# Nanobody substitutions at the surface of a Thermotoga regulator

The target was a heavy metal resistance transcriptional regulator from Thermotoga.

Target sequence: MKLHELFHILSNETRLKILTLLLEKEMCVCQILASIGTTQPNISQHLHVLKNHGIVKSRREDSFVYYSIDERFLEKYPFLITILERARKEYGVKAVNSCSLQNLSNKE

Starting nanobody, numbered sequentially along the chain: QLQLVESGGGLVQAGGSLRLSCTASGSRKVMGWFRQGPGKEREFVAYILVRSGVTYYADSVKGRFTISRDNAKNTLYLQMNSLKSEDTAVYYCAAGEKVGLSPAVWGKGTRVTVSS

A model of the two together, with the target as the first chain:
């Protein structure tokens, strides 16, 4: 991926927020949505963009799809750690560990 | 079966320093430290990508803590400087294949107590 294409992908506030969360932990769509506060179709669209460009990867476990940053992406662009740290401070988005709407383990 | 053994925890005064070690019986792509303070959920501290040495830190510890690894000894370190009472926790070594260390294999933990 050429460097200007990378910066174009990262010029989106929602995609930056997603990446700041995924630096700390693997998350499913509902956890990301709960943390950022936007609609699920919007989050899924951004995750699709990030995955198609090799920035994140996904896996299925049970009925959930989990996303994580592809470690090869961070190894190729290590300067992004500094950029994402600044984005984390700016946005202040904190990971939500549970998602009651999507987490069927809510047996209460 | 991967085994992780932490050491180096103890009692230290605020402003002091402590170095944690974690010896691993094998290798994974990512290694890191988490901690759990009294009455709190376990939280991320730092990780290192083993192949490249790329590191990442939680905001609460950046500039005070340094994660490092001795590849020859397969040992992970956490140098903790300028310790605060808020750093009091059980510290867990973790190793896994994914950025963010979820899922991960965990050590038993080592207790750090920071007194004022």
């Amino acid at each position: 991926m050429k460097l200007h294409e990378l910066f174009h992908i990262l010029s989106n506030e929602t995609r930056l927020k997603i990446l700041t969360l995924l630096l700390e932990k693997e998350m499913c769509v509902c956890q990301i949505l709960a943390s950022i506060g936007t609609t699920q179709p919007n989050i899924s669209q951004h995750l699709h963009v990030l995955k198609n460009h090799g920035i994140v990867k996904s896996r299925r476990e049970d009925s959930f799809v989990y996303y994580s940053i592809d470690e090869r992406f961070l190894e190729k662009y290590p300067f992004l750690i500094t950029i994402l740290e600044r984005a984390r401070k700016e946005y202040g988005v904190k990971a939500v560990n549970s998602c009651s709407l999507q987490n069927l383990s809510n047996k209460e | 079966q991967l085994q992780l053994v932490e050491s180096g925890g103890g009692l230290v005064q605020a402003g002091g320093s402590l170095r944690l070690s974690c010896t691993a019986s094998g290798s994974r792509k990512v290694m890191g430290w988490f901690r759990q303070g009294p009455g709190k959920e376990r939280e991320f501290v730092a990780y290192i990508l083993v192949r490249s040495g790329v590191t990442y830190y939680a905001d609460s510890v950046k500039g005070r803590f340094t994660i490092s690894r001795d590849n020859a000894k397969n040992t992970l370190y956490l140098q903790m400087n300028s310790l605060k009472s808020e750093d009091t926790a059980v510290y867990y070594c973790a190793a896994g294949e994914k950025v963010g260390l979820s899922p991960a294999v965990w050590g038993k933990g080592t207790r750090v107590t920071v007194s004022s």

Nothing was measured experimentally; all structures and effects on binding were predicted by computation.

## The surface around target Glu75 and Leu23

The first design, p.Leu49Tyr/p.Ser52Lys, replaced a binder leucine lying against Glu71, Leu74 and Glu75 of a target helix, and a serine touching Glu75. It was predicted to bind far more weakly than the starting nanobody. No reliable binding pose emerged. Tyrosine may have crowded the helix, although the substitutions were not separated.

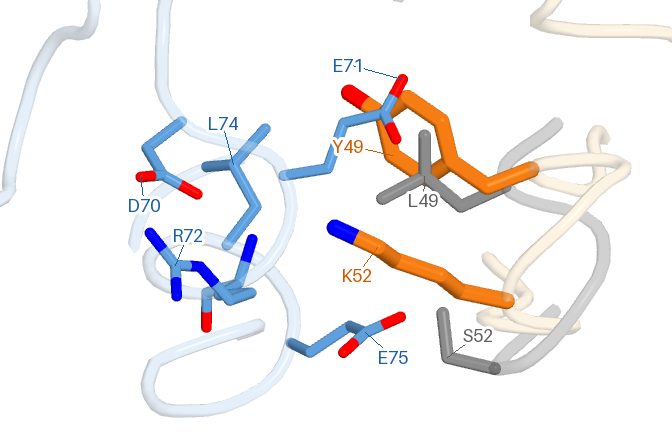
Design p.Leu49Tyr/p.Ser52Lys near target Glu71, Leu74 and Glu75, with old side chains gray, new ones orange and target residues blue. Dashes in these pictures mark polar contacts in a single prediction; a bond that most other predictions lack is treated as absent in the text.

In p.Tyr47Arg/p.Tyr56Arg, arginines replaced binder Tyr47, which hydrogen-bonded to the target's Leu23 backbone, and Tyr56, which touched target Leu23, Ile81 and Glu85 and hydrogen-bonded to Arg88. Much weaker binding was predicted. The complex could not be modelled with confidence, leaving each arginine's contribution unclear.

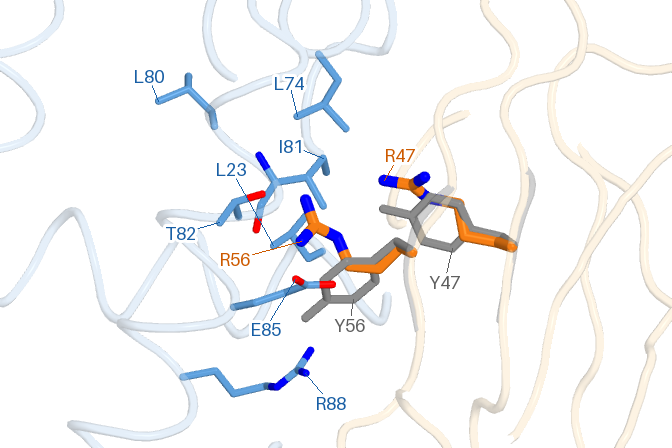
Design p.Tyr47Arg/p.Tyr56Arg, overlaid on the earlier pose, near target Leu23, Ile81, Glu85 and Arg88.

The substitution p.Leu49Gly removed the side chain resting on target Glu71, Leu74 and Glu75. This design was predicted to bind far more weakly and had no dependable pose. The leucine probably supplied nonpolar packing that glycine could not replace.

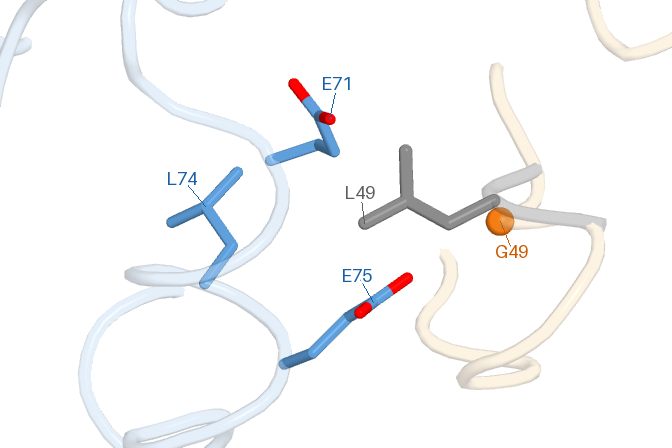
Substitution p.Leu49Gly, overlaid on the earlier pose, beside target Glu71, Leu74 and Glu75.

Binder Arg51 formed a salt bridge with target Glu75, and p.Arg51Tyr exchanged it for a neutral aromatic residue. Predicted binding weakened sharply. Without a trustworthy structure, the lost charge could not be distinguished from a poor fit of the ring.

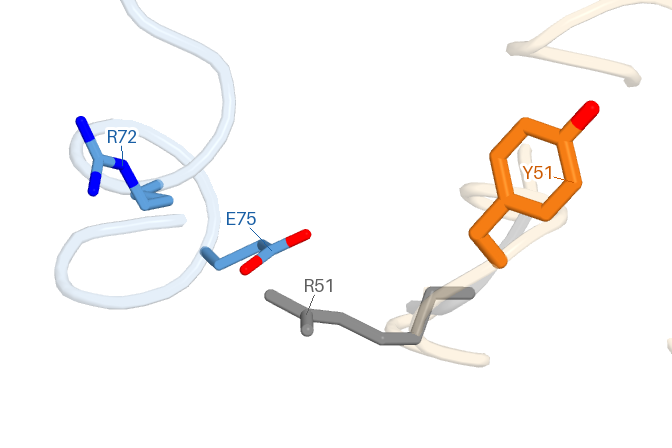
Substitution p.Arg51Tyr near target Arg72 and Glu75.

Next, p.Ser52Trp enlarged the small binder residue touching target Glu75. The nanobody was predicted to bind far more weakly, so the starting sequence remained the running best. Its placement became uncertain, perhaps because the rigid indole could not be accommodated beside the helix.

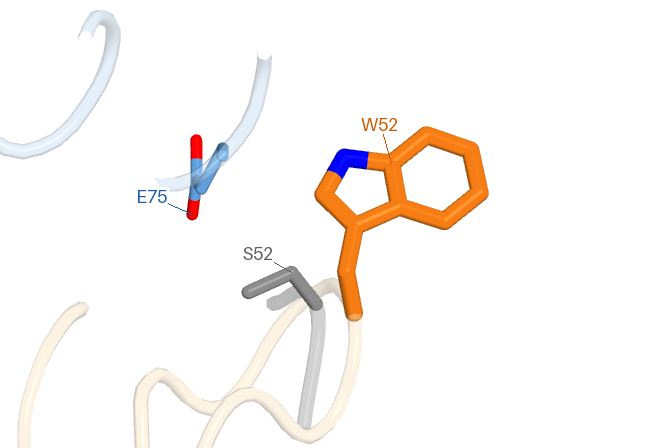
Substitution p.Ser52Trp beside target Glu75.

## The CDR3 and CDR2 loops

In the binder's third variable loop, CDR3, p.Lys98Thr replaced a lysine that touched target strand residues Arg59 and Ser68 and lay near the positive charges of Lys57 and Arg59. The design was predicted to bind more tightly and became the running best. Thr98 rested against target Lys57, whose contacts now included a backbone hydrogen bond with binder Glu97. Binder Tyr56 and Pro103 also gained contact with target Glu24 and Arg59, respectively. Relief of charge repulsion probably let the loop settle against the strands.

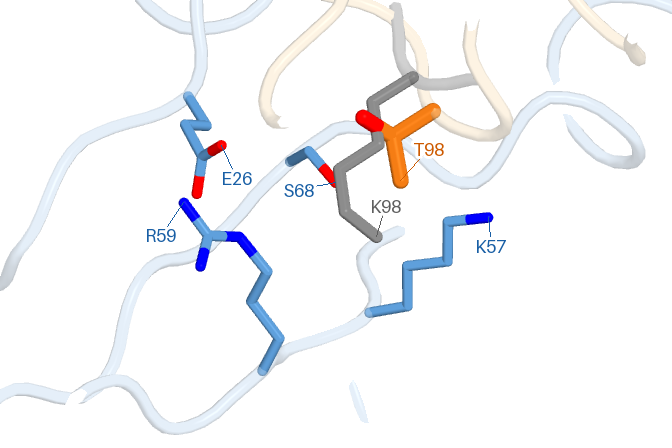
Substitution p.Lys98Thr among target Lys57, Arg59 and Ser68.

With Thr98 retained, p.Val99Leu lengthened the neighbouring residue, which then touched target Glu71 and Leu74. Binding was predicted to be weaker. Leucine contacted target Ile69 and Leu74 but not Glu71, and binder Pro103 lost target Arg59, suggesting that the longer side chain displaced the loop.

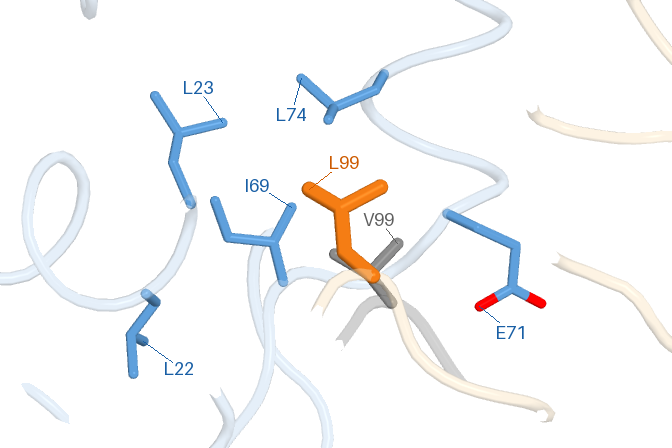
Substitution p.Val99Leu near target Ile69, Glu71 and Leu74.

The design p.Ser52Lys/p.Pro103Asn altered a CDR2 serine touching target Glu75 and a CDR3 proline touching target Arg59. It was predicted to bind more tightly, and both substitutions were carried forward. Lys52 kept the Glu75 contact and Asn103 hydrogen-bonded to target Glu61. Binder Leu49 gained packing against target Leu74, as did binder Arg51 and Val54 against Glu75. A flexible positive residue plausibly suited this acidic helix, although the comparison could not divide the credit.

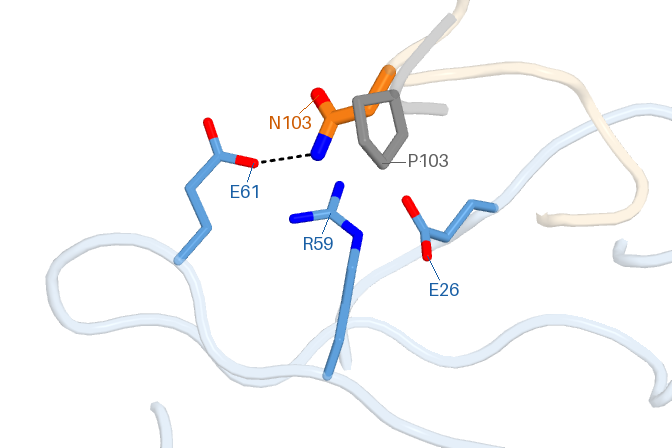
Substitution p.Pro103Asn near target Glu26, Arg59 and Glu61.

Binder Val54, now touching target Glu75, gained a carbon through p.Val54Ile. The prediction was for weaker binding than the running best. Isoleucine kept that contact, but binder Leu49 lost Glu75 and binder Thr98 lost target Lys57, while the hydrogen bond from binder Ser102 to target Glu26 shifted to the backbone. The extra bulk may have nudged the whole nanobody.

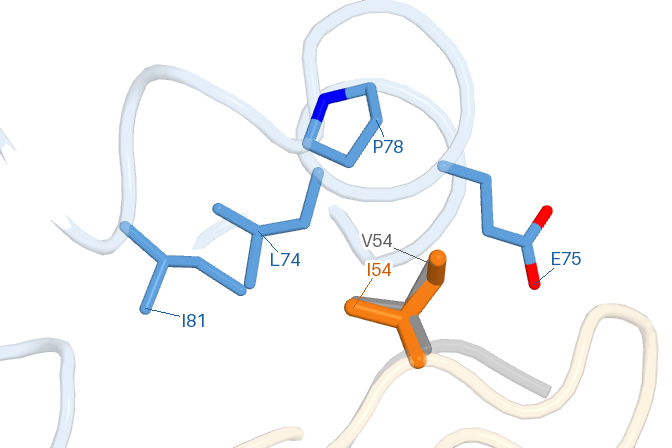
Substitution p.Val54Ile near target Leu74, Glu75, Pro78 and Ile81.

## Binder position 56 and the flanking loops

In p.Tyr56Leu/p.Gly100Lys, the outgoing tyrosine lay across target Leu23, Glu24, Ile81 and Glu85, hydrogen-bonding to Glu24 and Arg88, whereas the glycine only grazed target Glu24, Lys25 and Glu26. The design was predicted to bind far more weakly. No convincing complex was obtained; either lost hydrogen bonds or crowding at position 100 could have been responsible.

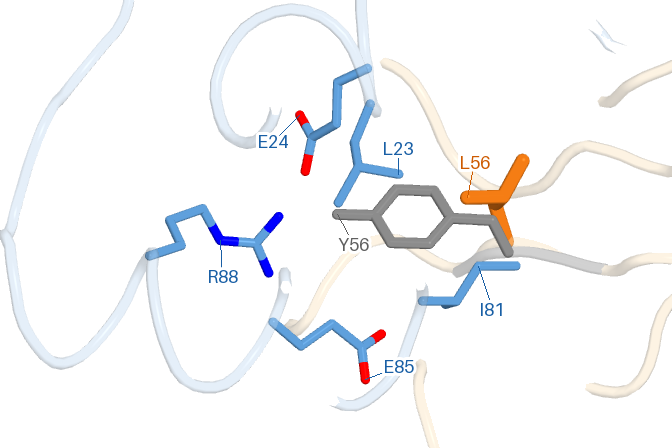
Substitution p.Tyr56Leu, overlaid on the earlier pose, near target Leu23, Glu24, Glu85 and Arg88.

The substitution p.Tyr56Arg changed only that tyrosine, which spanned the same target surface between Glu24 and Glu85. Tighter binding was predicted, making this the running best. Arg56 formed salt bridges with both glutamates, hydrogen-bonded to the target's Leu23 backbone and still lay against Leu23 and Ile81. These interactions apparently outweighed its proximity to positive target Arg88.

Elsewhere, binder Asp59 switched its salt bridge from target Arg88 to Lys89, and binder Val54 and Thr98 reached target Pro78 and Ser68, respectively. Binder Phe44 lost target Glu24, and binder Tyr47 lost its hydrogen bond to Leu23. The result suggested that Arg47 had been the liability in the earlier arginine pair, although the backgrounds differed.

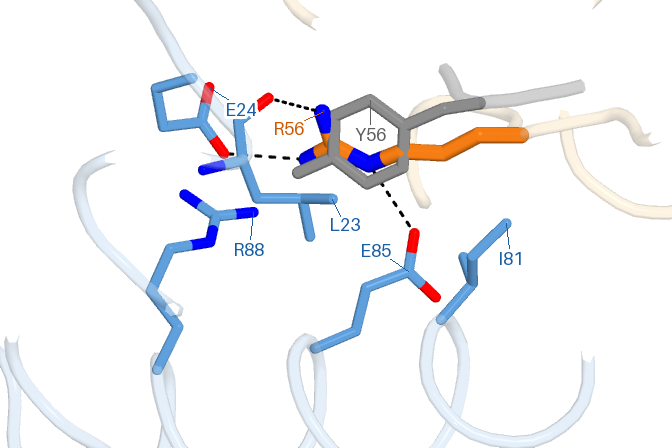
Substitution p.Tyr56Arg among target Leu23, Glu24, Ile81, Glu85 and Arg88.

On this background, p.Val54Asp/p.Thr98Tyr replaced a valine touching target Glu75 and Pro78 and a threonine touching target Ser68. The nanobody was predicted to bind much more weakly and could not be placed reliably. Aspartate may have repelled Glu75, or tyrosine may have crowded the strands.

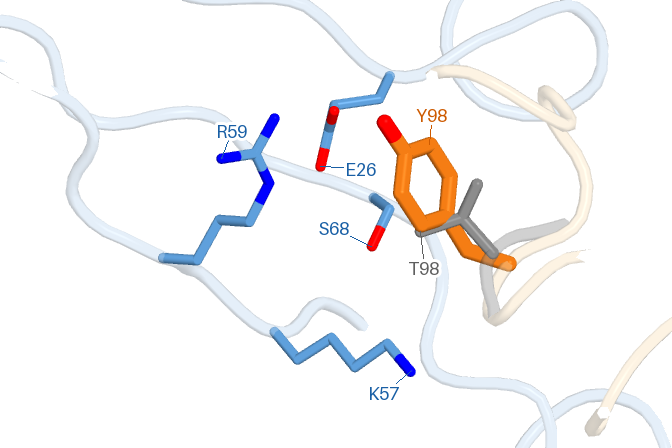
Substitution p.Thr98Tyr, overlaid on the earlier pose, near target Lys57, Arg59 and Ser68.

## The acidic helix and its neighbours

The design p.Lys29Thr/p.Lys52Ser changed binder Lys29, which formed a salt bridge with target Glu71 near target Lys57, and binder Lys52, which touched target Glu75. Predicted binding fell steeply. Both replacements still touched their glutamates, but the salt bridge disappeared, as did packing of binder Leu49 against target Leu74 and Glu75 and of binder Arg51 against Glu75. Removing positive charge probably loosened the hold on this helix.

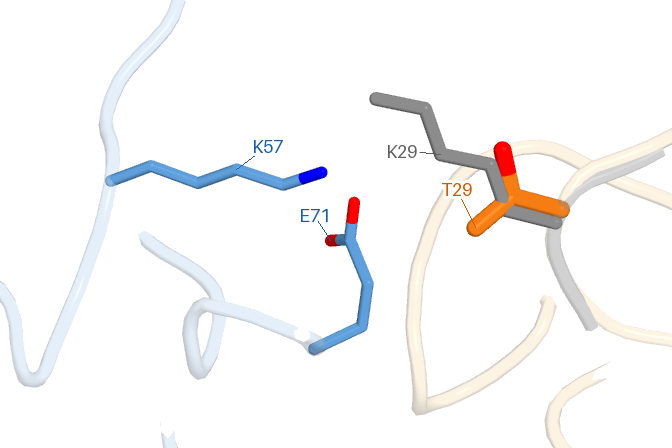
Substitution p.Lys29Thr near target Lys57 and Glu71.

With p.Arg51Asn, a short amide replaced the arginine that lay against target Glu75 and paired with its charge. The design was predicted to bind about as tightly as the running best and was not retained. Asn51 scarcely reached Glu75, but binder Lys52 gained a backbone hydrogen bond to it. The salt bridge thus seemed dispensable here; the earlier tyrosine result might have reflected bulk or the absence of Lys52.

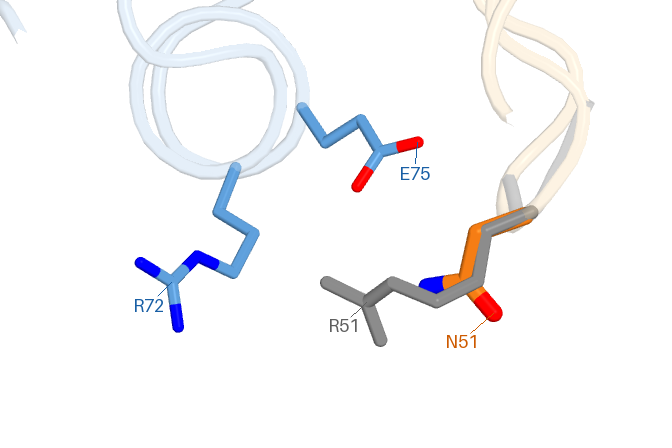
Substitution p.Arg51Asn near target Arg72 and Glu75.

In p.Val50Thr/p.Arg56Tyr, a valine with no persistent target contact was changed along with the arginine bridging target Glu24 and Glu85. This nanobody was predicted to bind more weakly. Tyr56 recovered its former contacts, and binder Glu41, Phe44 and Asp59 returned to target Asn97, Glu24 and Arg88, respectively. Binder Lys29 and Val54, however, lost packing against target Glu71 and Pro78. Loss of the arginine's salt bridges was a likely cause, though an indirect effect of Thr50 remained possible.

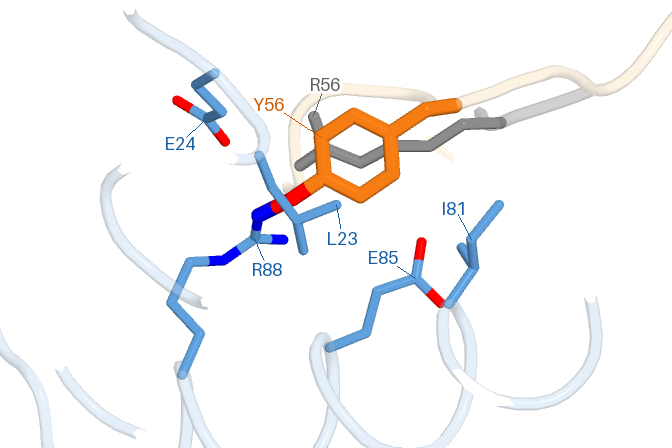
Substitution p.Arg56Tyr near target Glu24, Glu85 and Arg88.

The substitution p.Lys52Asn shortened and neutralised the residue lying against target Glu75. Weaker binding was predicted. Asparagine kept the contact and added a hydrogen bond to the Glu75 backbone, but binder Val54 no longer touched that glutamate. The new bond apparently did not compensate for losing a long, positive side chain.

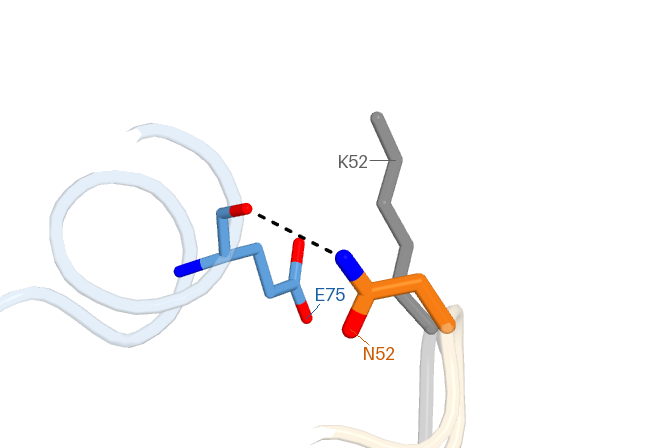
Substitution p.Lys52Asn beside target Glu75.

Binder Leu49 still rested on target Glu71, Leu74 and Glu75 when p.Leu49Gly was applied to the running best. The design was predicted to bind far more weakly, with no credible pose. Contacts acquired elsewhere seemingly could not replace the leucine's packing.

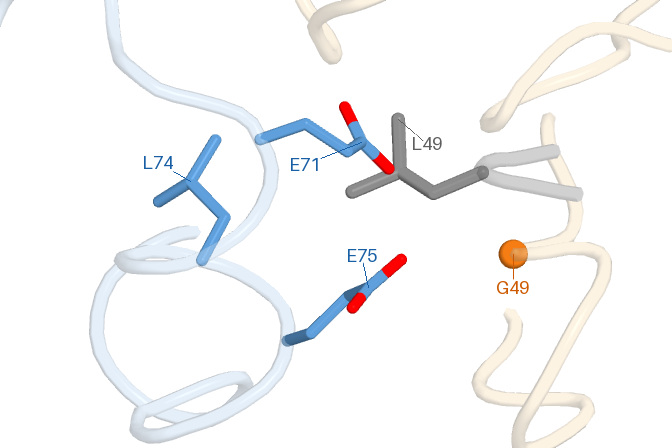
Substitution p.Leu49Gly, overlaid on the earlier pose, near target Glu71, Leu74 and Glu75.

In p.Lys52Arg, another basic residue replaced the lysine touching target Glu75. Predicted binding was essentially unchanged, and lysine was kept. Arginine made the same contact, consistent with a preference for a flexible positive side chain of either kind.

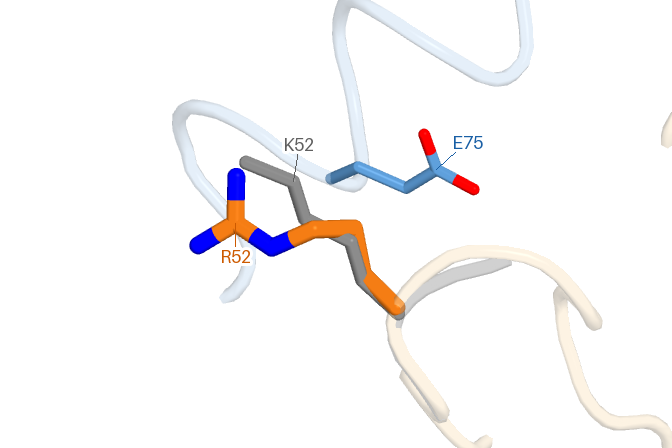
Substitution p.Lys52Arg beside target Glu75.

The design p.Arg56Tyr/p.Val99Leu replaced the arginine paired with target Glu24 and Glu85 and the valine nestled among target Leu23, Ile69, Glu71 and Leu74. It was predicted to bind much more weakly. Tyr56 and binder Phe44, Tyr47 and Asp59 resumed earlier contacts, but Leu99 touched only Ile69, and binder Leu49 and Val54 lost target Leu74 and Pro78, respectively. Poorer nonpolar packing probably compounded the missing salt bridges.

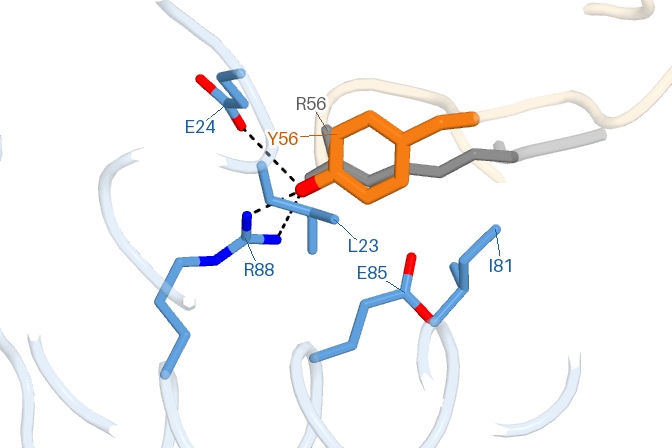
Substitution p.Arg56Tyr among target Leu23, Glu24, Ile81, Glu85 and Arg88.

## The interface as a whole

The best design overall carried p.Ser52Lys/p.Tyr56Arg/p.Lys98Thr/p.Pro103Asn. It was predicted to bind far more tightly than the starting nanobody, with a confidently modelled interface.

Final sequence: QLQLVESGGGLVQAGGSLRLSCTASGSRKVMGWFRQGPGKEREFVAYILVRKGVTRYADSVKGRFTISRDNAKNTLYLQMNSLKSEDTAVYYCAAGETVGLSNAVWGKGTRVTVSS

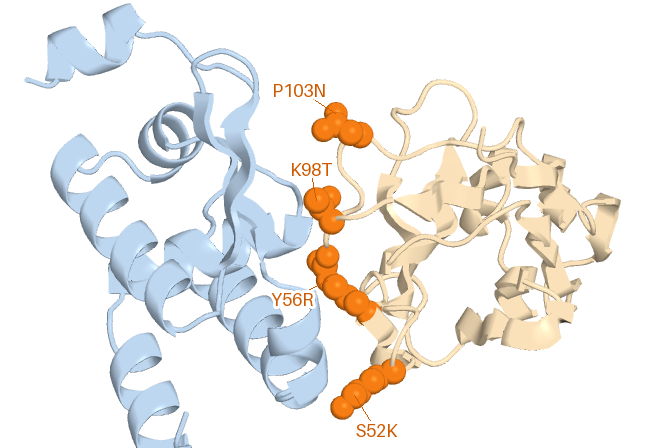
The final complex, with the target pale blue, the binder pale orange and side chains differing from the start as orange spheres.

The predictions favoured closely fitted nonpolar residues surrounded by complementary charges. Binder Leu49 and Val99 packed around target Leu74, with the compact Val54 against target Glu75 and Pro78. Acidic target surfaces were best met by arginine at binder position 56, between Glu24 and Glu85, and lysine or arginine at 52, beside Glu75. Binder Lys29 probably helped at target Glu71, although it was never changed alone. The target's basic strands instead favoured neutral threonine at binder position 98. Position 51 accepted arginine or asparagine, while binder Asn103, ultimately hydrogen-bonded to target Glu26, had no separately established benefit.

The predictions argued against removing the Leu49 side chain, enlarging Val54 or Val99, placing bulky aromatics at 51 or 52, and facing target Lys57 and Arg59 with a positive charge.